Scientist: How does a small helical binder grip a surface where greasy side chains lie among charged ones? The target is bacterial large ribosomal subunit protein bL9: MKVILIEDVTSVGKAGELVNASDGYARNFLIPRGLAKEASGKNMQDLERERDVSARRANKQKKATQALVEGLEGVTCHISRKVGQQDKLFGSVTSKDIRDALSDQGIKIDKKDIVLEEPIKGLGEFSVKIKVHPGMSAGIKVVVTGEA

The starting minibinder has 64 residues: SRRRREIEEAMRDALYVLAEARRELREMMESGESSSEEIQSQKQFIFLLMFYIKKLLKKLRAQQ

Modelled complex:
């Protein structure tokens, strides 16, 4: 018979999964112990309703996070530094400098979420990734100019 | 207009996600089961959402 698992059951399936079990195993073990419930028309409707709510919630979060990523991709950090010969910086622009510049714009991001493989040592425009959400990053522009 | 409706829809979605994120943060702090790193990551996400919502509000007010 088909049953909906309420808890993870080793070698049968995971919680919330629809599985086939023998009638005896389901009726005499799984269901009485609260490990599963019968896949009745009502229980299937309840499962589908719960899945629809979860899917709608996940879709809204995905849309909002993607839009947040797109909104951050319009962000530019302007950083001025003293330059030496051949437009090389006297120091470098680090993740800390980028974090501080973003904070001045009201964007709070941990240094660990600013992906900068090497400190920036020259003038110009640089694309820097920031981690917004697991699996999602935004590219921001860092414009390094010389101090006059 | 279509652009105004798109901004309004994005605002509603972002506000929904913000409310969910705040609820989740409250549960993480009350349960004591989450690490301090996980809590700080959730706080960062909430701040980014708030910045994004402020940006949407500015865009919406510019639409007449």
């Amino acid at each position: 018979m088909k049953v909906i698992l309420i808890e993870d059951v080793t070698s049968v399936g995971k919680a919330g999964e629809l599985v086939n079990a023998s009638d005896g195993y389901a009726r005499n073990f799984l269901i009485p112990r609260g490990l599963a419930k019968e896949a009745s028309g009502k229980n299937m409707q309840d499962l589908e309703r719960e899945r629809d709510v979860s899917a709608r919630r996940a879709n809204k979060q995905k849309k909002a996070t993607q839009a947040l990523v797109e909104g951050l991709e319009g962000v530019t950090c302007h950083i001025s530094r003293k330059v030496g010969q051949q437009d090389k910086l006297f120091g470098s622009v680090t993740s800390k400098d980028i974090r501080d510049a973003l904070s001045d714009q009201g964007i709070k991001i941990d240094k660990k979420d600013i992906v900068l493989e090497e400190p920036i040592k020259g003038l110009g425009e640089f694309s820097v990734k920031i981690k917004v959400h697991p699996g999602m990053s935004a590219g921001i522009k860092v414009v390094v100019t010389g101090e006059a | 207009s279509r652009r105004r409706r798109e901004i309004e829809e994005a605002m509603r979605d972002a506000l929904y996600v913000l409310a969910e994120a705040r609820r989740e943060l409250r549960e993480m702090m009350e349960s004591g089961e989450s690490s301090s790193e996980e809590i700080q990551s959730q706080k960062q996400f909430i701040f980014l959402l708030m910045f994004y919502i402020k940006k949407l509000l500015k865009k919406l007010r510019a639409q007449q």

Colleague: Every structure and binding effect here is computed and would need confirming by experiment. Each candidate changes the current lead, the best binder so far.

Scientist: Binder F51, on helix 2, rests against target G106 and I107. Should I worry that F51V wrecks binding?

Colleague: Binding is predicted to worsen. No reliable pose emerges, but valine may be too short to reach that loop.

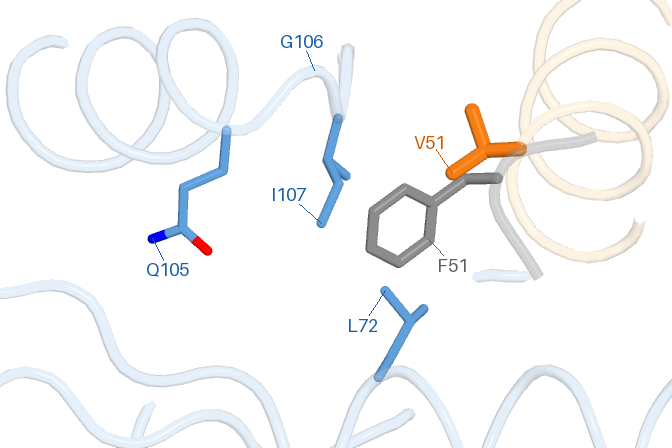
F51V, with the old side chain gray, the new one orange, and target L72, Q105, G106 and I107 blue. In every panel, a dashed line is a polar contact in that particular model; some don't hold up in repeat predictions, and the text doesn't count them.

Scientist: Binder K55 only grazes target G71. Does K55A improve the fit?

Colleague: Predicted binding hardly moves, so lysine stays. The new pose is uncertain, though so marginal a contact probably contributes little.

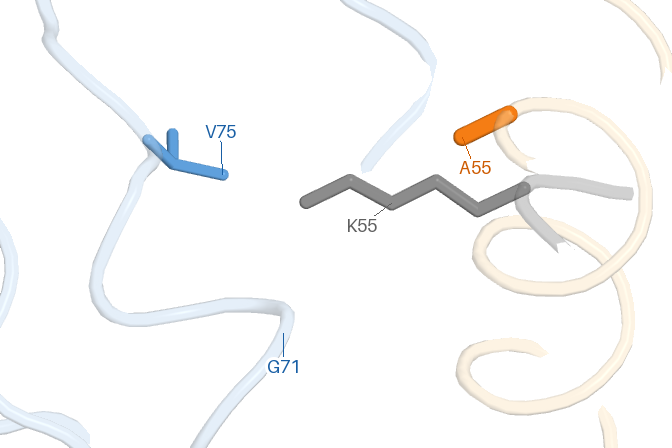
K55A near target G71 and V75.

Scientist: Binder F45 lies against target L68 and H133. How would a version with F45R compare?

Colleague: Its expected affinity is lower. There is no dependable pose, but burying a charge beside leucine is plausibly costly.

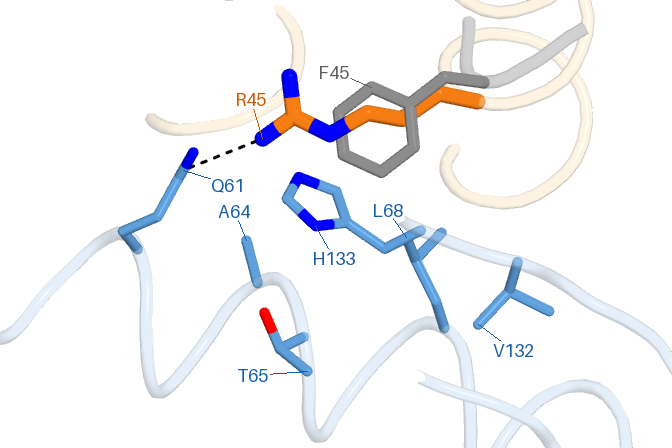
F45R with target T65, L68 and H133.

Scientist: Is F45M, at that same contact, bad news?

Colleague: Yes, modelled binding suffers. Its contacts are unresolved, but methionine is greasy and flexible, suggesting that the flat ring matters too.

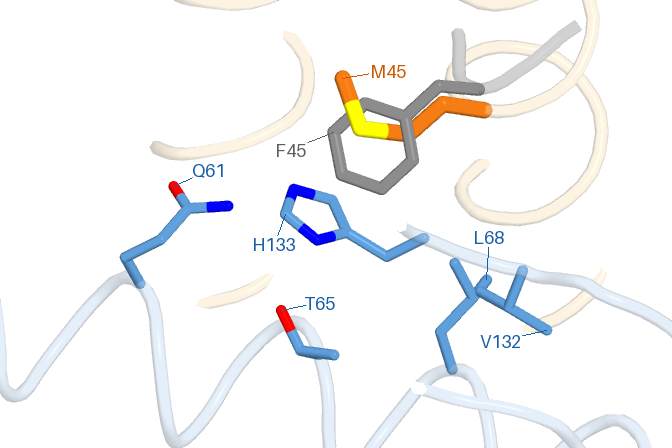
F45M with target L68, V132 and H133.

Scientist: On helix 1, binder Y16 touches target R57 and K60, hydrogen-bonding to R57. Should Y16W leave binding intact?

Colleague: Yes, it is predicted to, and the current lead stands. Tryptophan touches both residues without the hydrogen bond, so that bond seems dispensable.

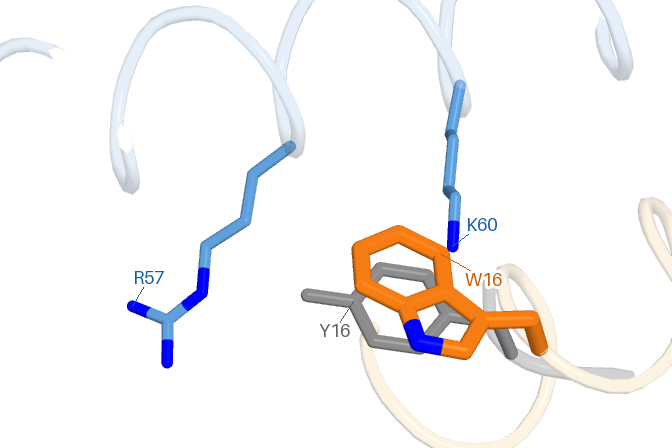
Y16W beside target R57 and K60.

Scientist: Binder S41, on helix 2, has no steady partner. Might S41F ruin binding?

Colleague: No, predicted binding improves greatly, making this the current lead. The ring meets target D113, K131, V132, H133 and P134, while binder F45 gains contact with target T65. Phenylalanine probably covers surface that serine cannot reach.

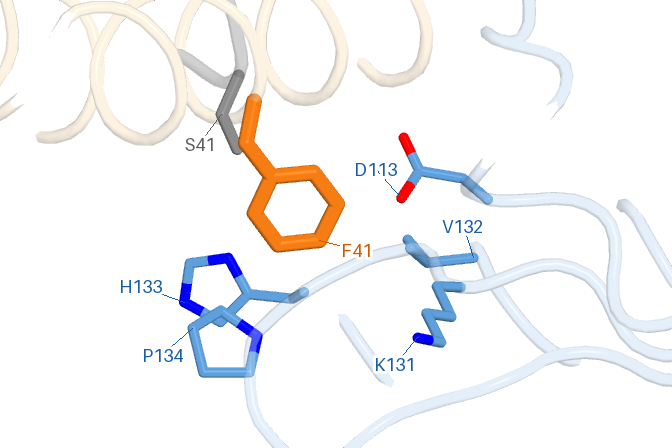
S41F with target D113, K131, V132, H133 and P134.

Scientist: Binder D13 forms a salt bridge with target K63. Does D13F improve complementarity?

Colleague: No, computed binding is far worse. The pose is unreliable, but phenylalanine cannot pair with lysine's charge, which likely matters here.

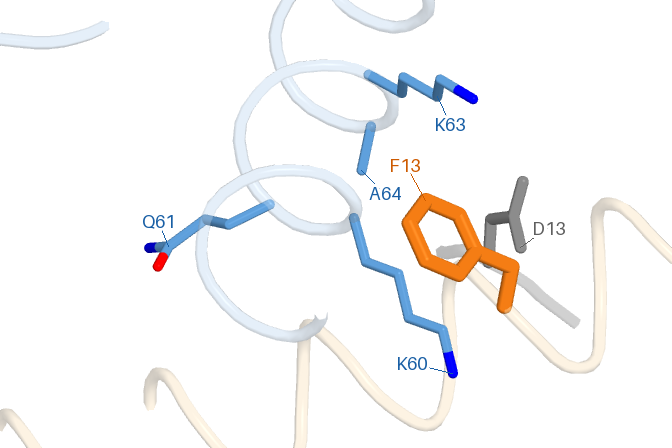
D13F near target K60, K63 and A64.

Scientist: Binder F45 now touches target T65, L68, V132 and H133. Imagine F45Y: how does affinity compare?

Colleague: It is predicted to be higher, and the change is kept. Tyrosine sits against T65 and H133 and hydrogen-bonds to T65, while binder V17 gains contact with target K60. The likely advantage is adding a polar partner while preserving the ring.

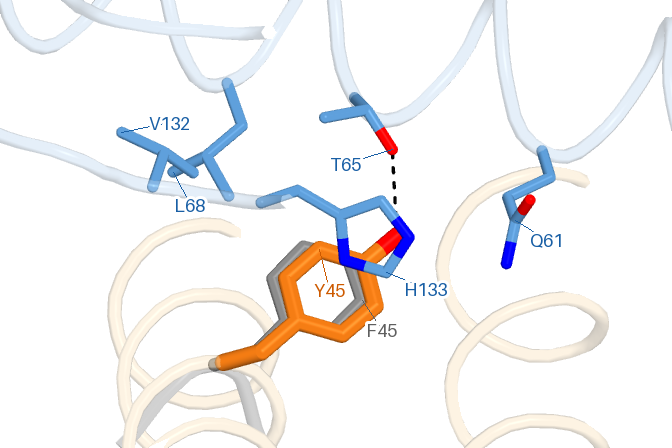
F45Y with target T65, L68 and H133.

Scientist: Frankly, is F51N bad news where binder F51 meets target G106 and I107?

Colleague: Yes, modelled binding falls sharply. Its placement is unclear, but a small polar amide probably replaces the ring's hydrophobic surface poorly.

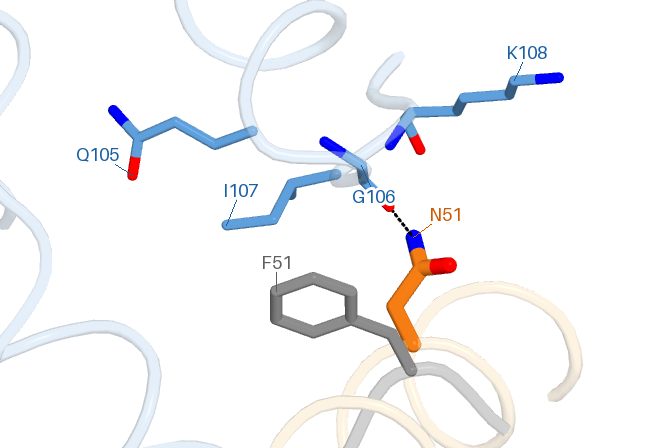
F51N beside target G106, I107 and K108.

Scientist: Binder Y45 hydrogen-bonds to target T65 and leans on H133. Should I expect Y45N to alter binding?

Colleague: Yes, the prediction is much worse, with no trustworthy pose. Asparagine can hydrogen-bond, but presumably lacks the reach and packing surface.

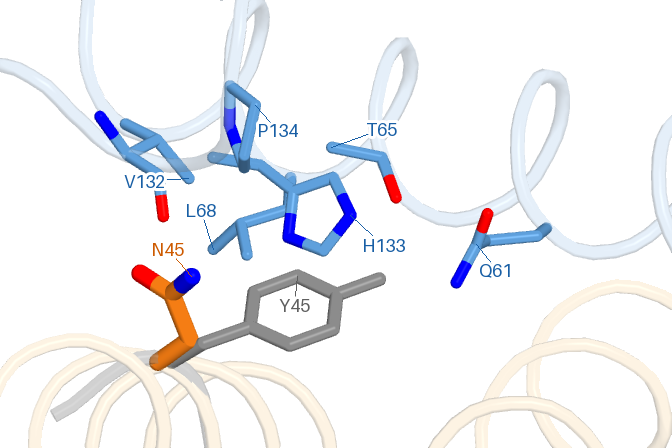
Y45N laid onto the earlier design's pose, with target T65, L68 and H133.

Scientist: Y45S swaps that same tyrosine for another hydroxyl-bearing residue. Should I be worried?

Colleague: Yes, binding is predicted to drop steeply. The geometry is uncertain, but a hydroxyl seems of little use without the ring that positions it.

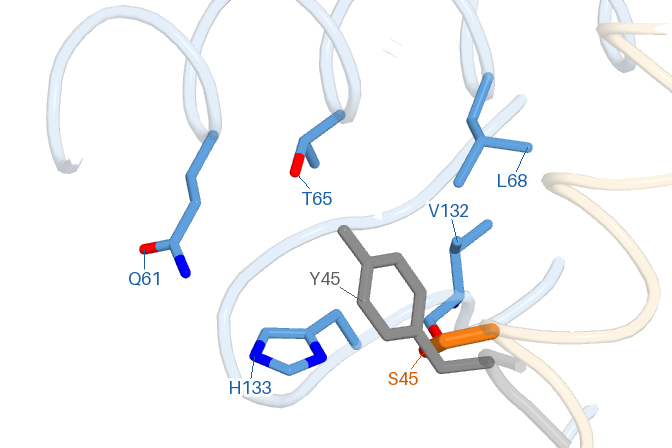
Y45S with target T65, L68 and H133.

Scientist: Binder Y16 rests on target R57 and K60, and binder Y52 on target A67 and L68. Does Y16F+Y52F make a better match?

Colleague: Yes, computed binding improves, and both changes carry forward. F16 retains only K60, while F52 keeps both partners. Shedding a hydroxyl beside alanine and leucine may make burial easier, but neither change can be credited separately.

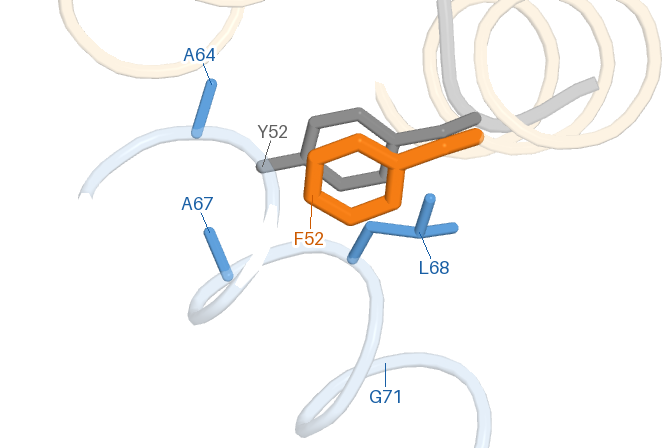
Y52F with target A64, A67, L68 and G71.

Scientist: Binder F51 still touches target G106 and I107. How would a candidate differing only by F51W compare?

Colleague: It has higher predicted affinity and becomes the current lead. Tryptophan keeps I107, leaves G106, and reaches target L68, G71, L72 and V75. Binder Q44 also gains packing against target D113. The larger ring system apparently spans a hydrophobic patch, consistent with the shorter valine and asparagine faring poorly.

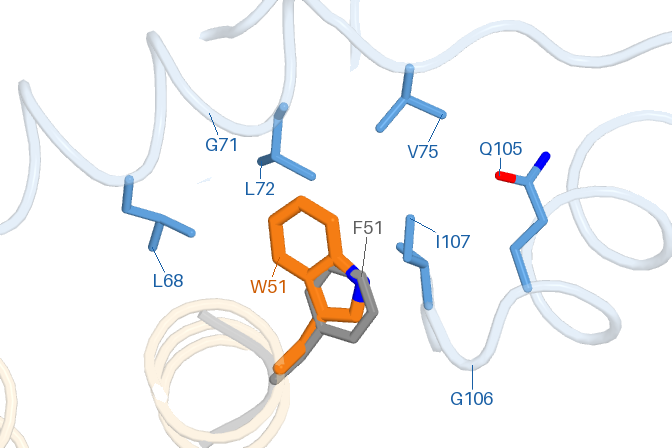
F51W with target L68, G71, L72, V75 and I107.

Scientist: Binder F41 covers target D113 and the stretch from K131 to P134. Does F41I spell trouble?

Colleague: Yes, modelled binding weakens. Isoleucine touches only P134, so its shorter, branched shape probably leaves the rest uncovered.

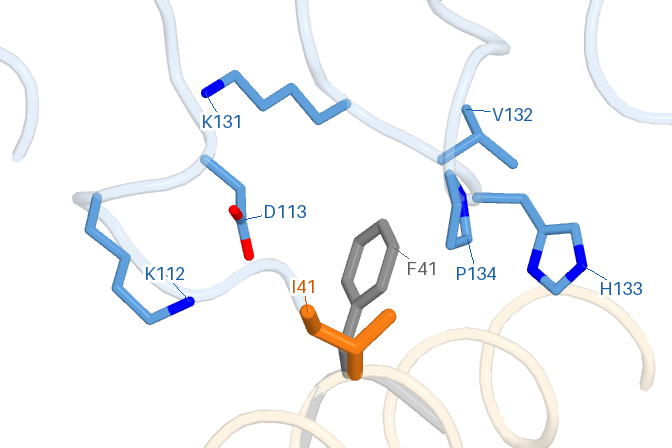
F41I with target D113, K131, H133 and P134.

Scientist: Binder R23, on helix 1, makes no lasting target contact. Would R23K preserve binding or shift it?

Colleague: Expected binding is about the same, so arginine stays. Lysine finds no steady partner either. The salt bridge from binder E20 to target R57 disappears, apparently at little cost.

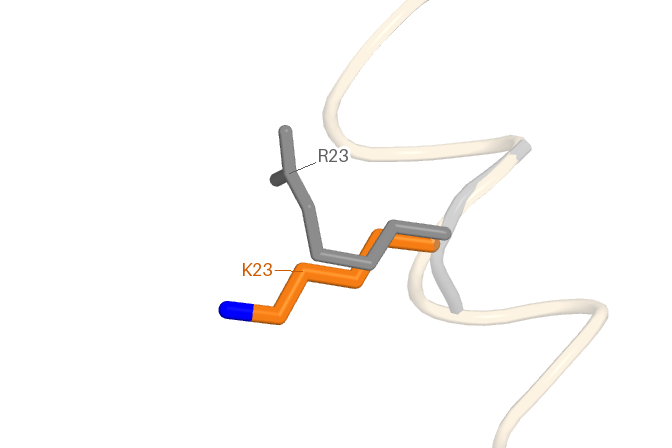
R23K, with no target residue close enough to draw.

Scientist: The current lead still has that bridge from binder E20 to target R57. Could E20Q wreck binding?

Colleague: No, it is predicted to leave binding roughly alone, and glutamate stays. Glutamine merely brushes target R57 and Q61. Perhaps water competes well enough for these charges that pairing them gains little.

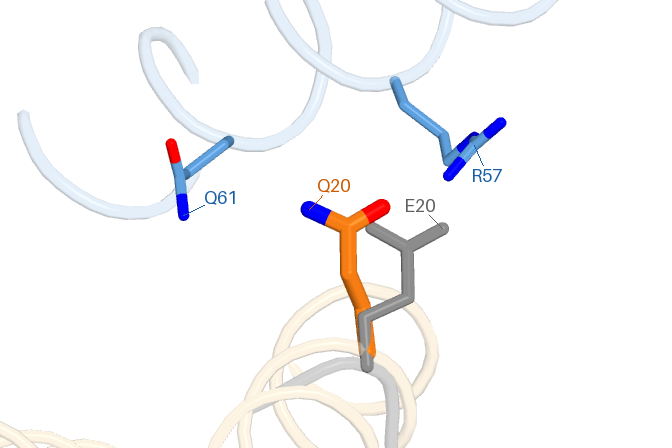
E20Q near target R57 and Q61.

Scientist: Which design comes out best overall?

Colleague: The one carrying Y16F+S41F+F45Y+F51W+Y52F. It is predicted to bind far better than the start, with a confidently modelled interface. Its sequence is: SRRRREIEEAMRDALFVLAEARRELREMMESGESSSEEIQFQKQYIFLLMWFIKKLLKKLRAQQ

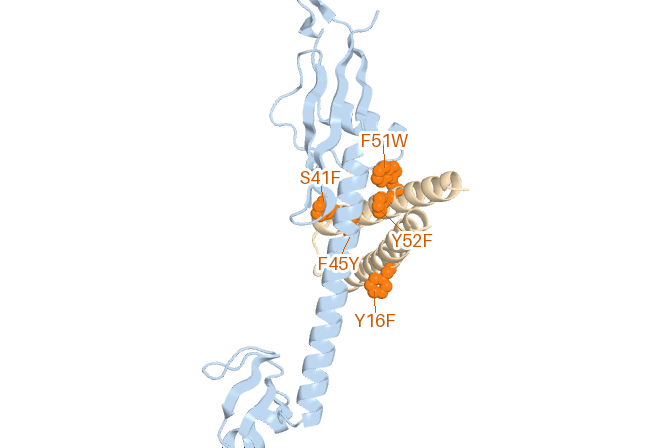
The final complex, with the target pale blue, the binder pale orange, and side chains that differ from the start as orange spheres.

Scientist: So what does this target want from a binder?

Colleague: The predictions favor aromatic side chains along binder helix 2, each suited to its own patch. Phenylalanine at 41 covers the target's K131 to P134 stretch, tyrosine at 45 combines packing with a hydrogen bond to target T65, and tryptophan at 51 spans target L68, L72, V75 and I107. Binder L48, L49 and F52 also gather around target L68, while binder Q44 hydrogen-bonds to target D113 and the backbone of D110 and K131. Positions 44, 48 and 49 are never varied, so their preferences remain open.

On helix 1, binder E9 and D13 pair with target K63, and binder F16 and V17 rest against target K60. Phenylalanines at 16 and 52 are favored together, while the changes tried at 20, 23 and 55 make little predicted difference.

The predictions argue against replacing the rings at 41, 45 or 51 with non-aromatic side chains, even greasy ones, and against trading the aspartate at 13 for a hydrophobic ring.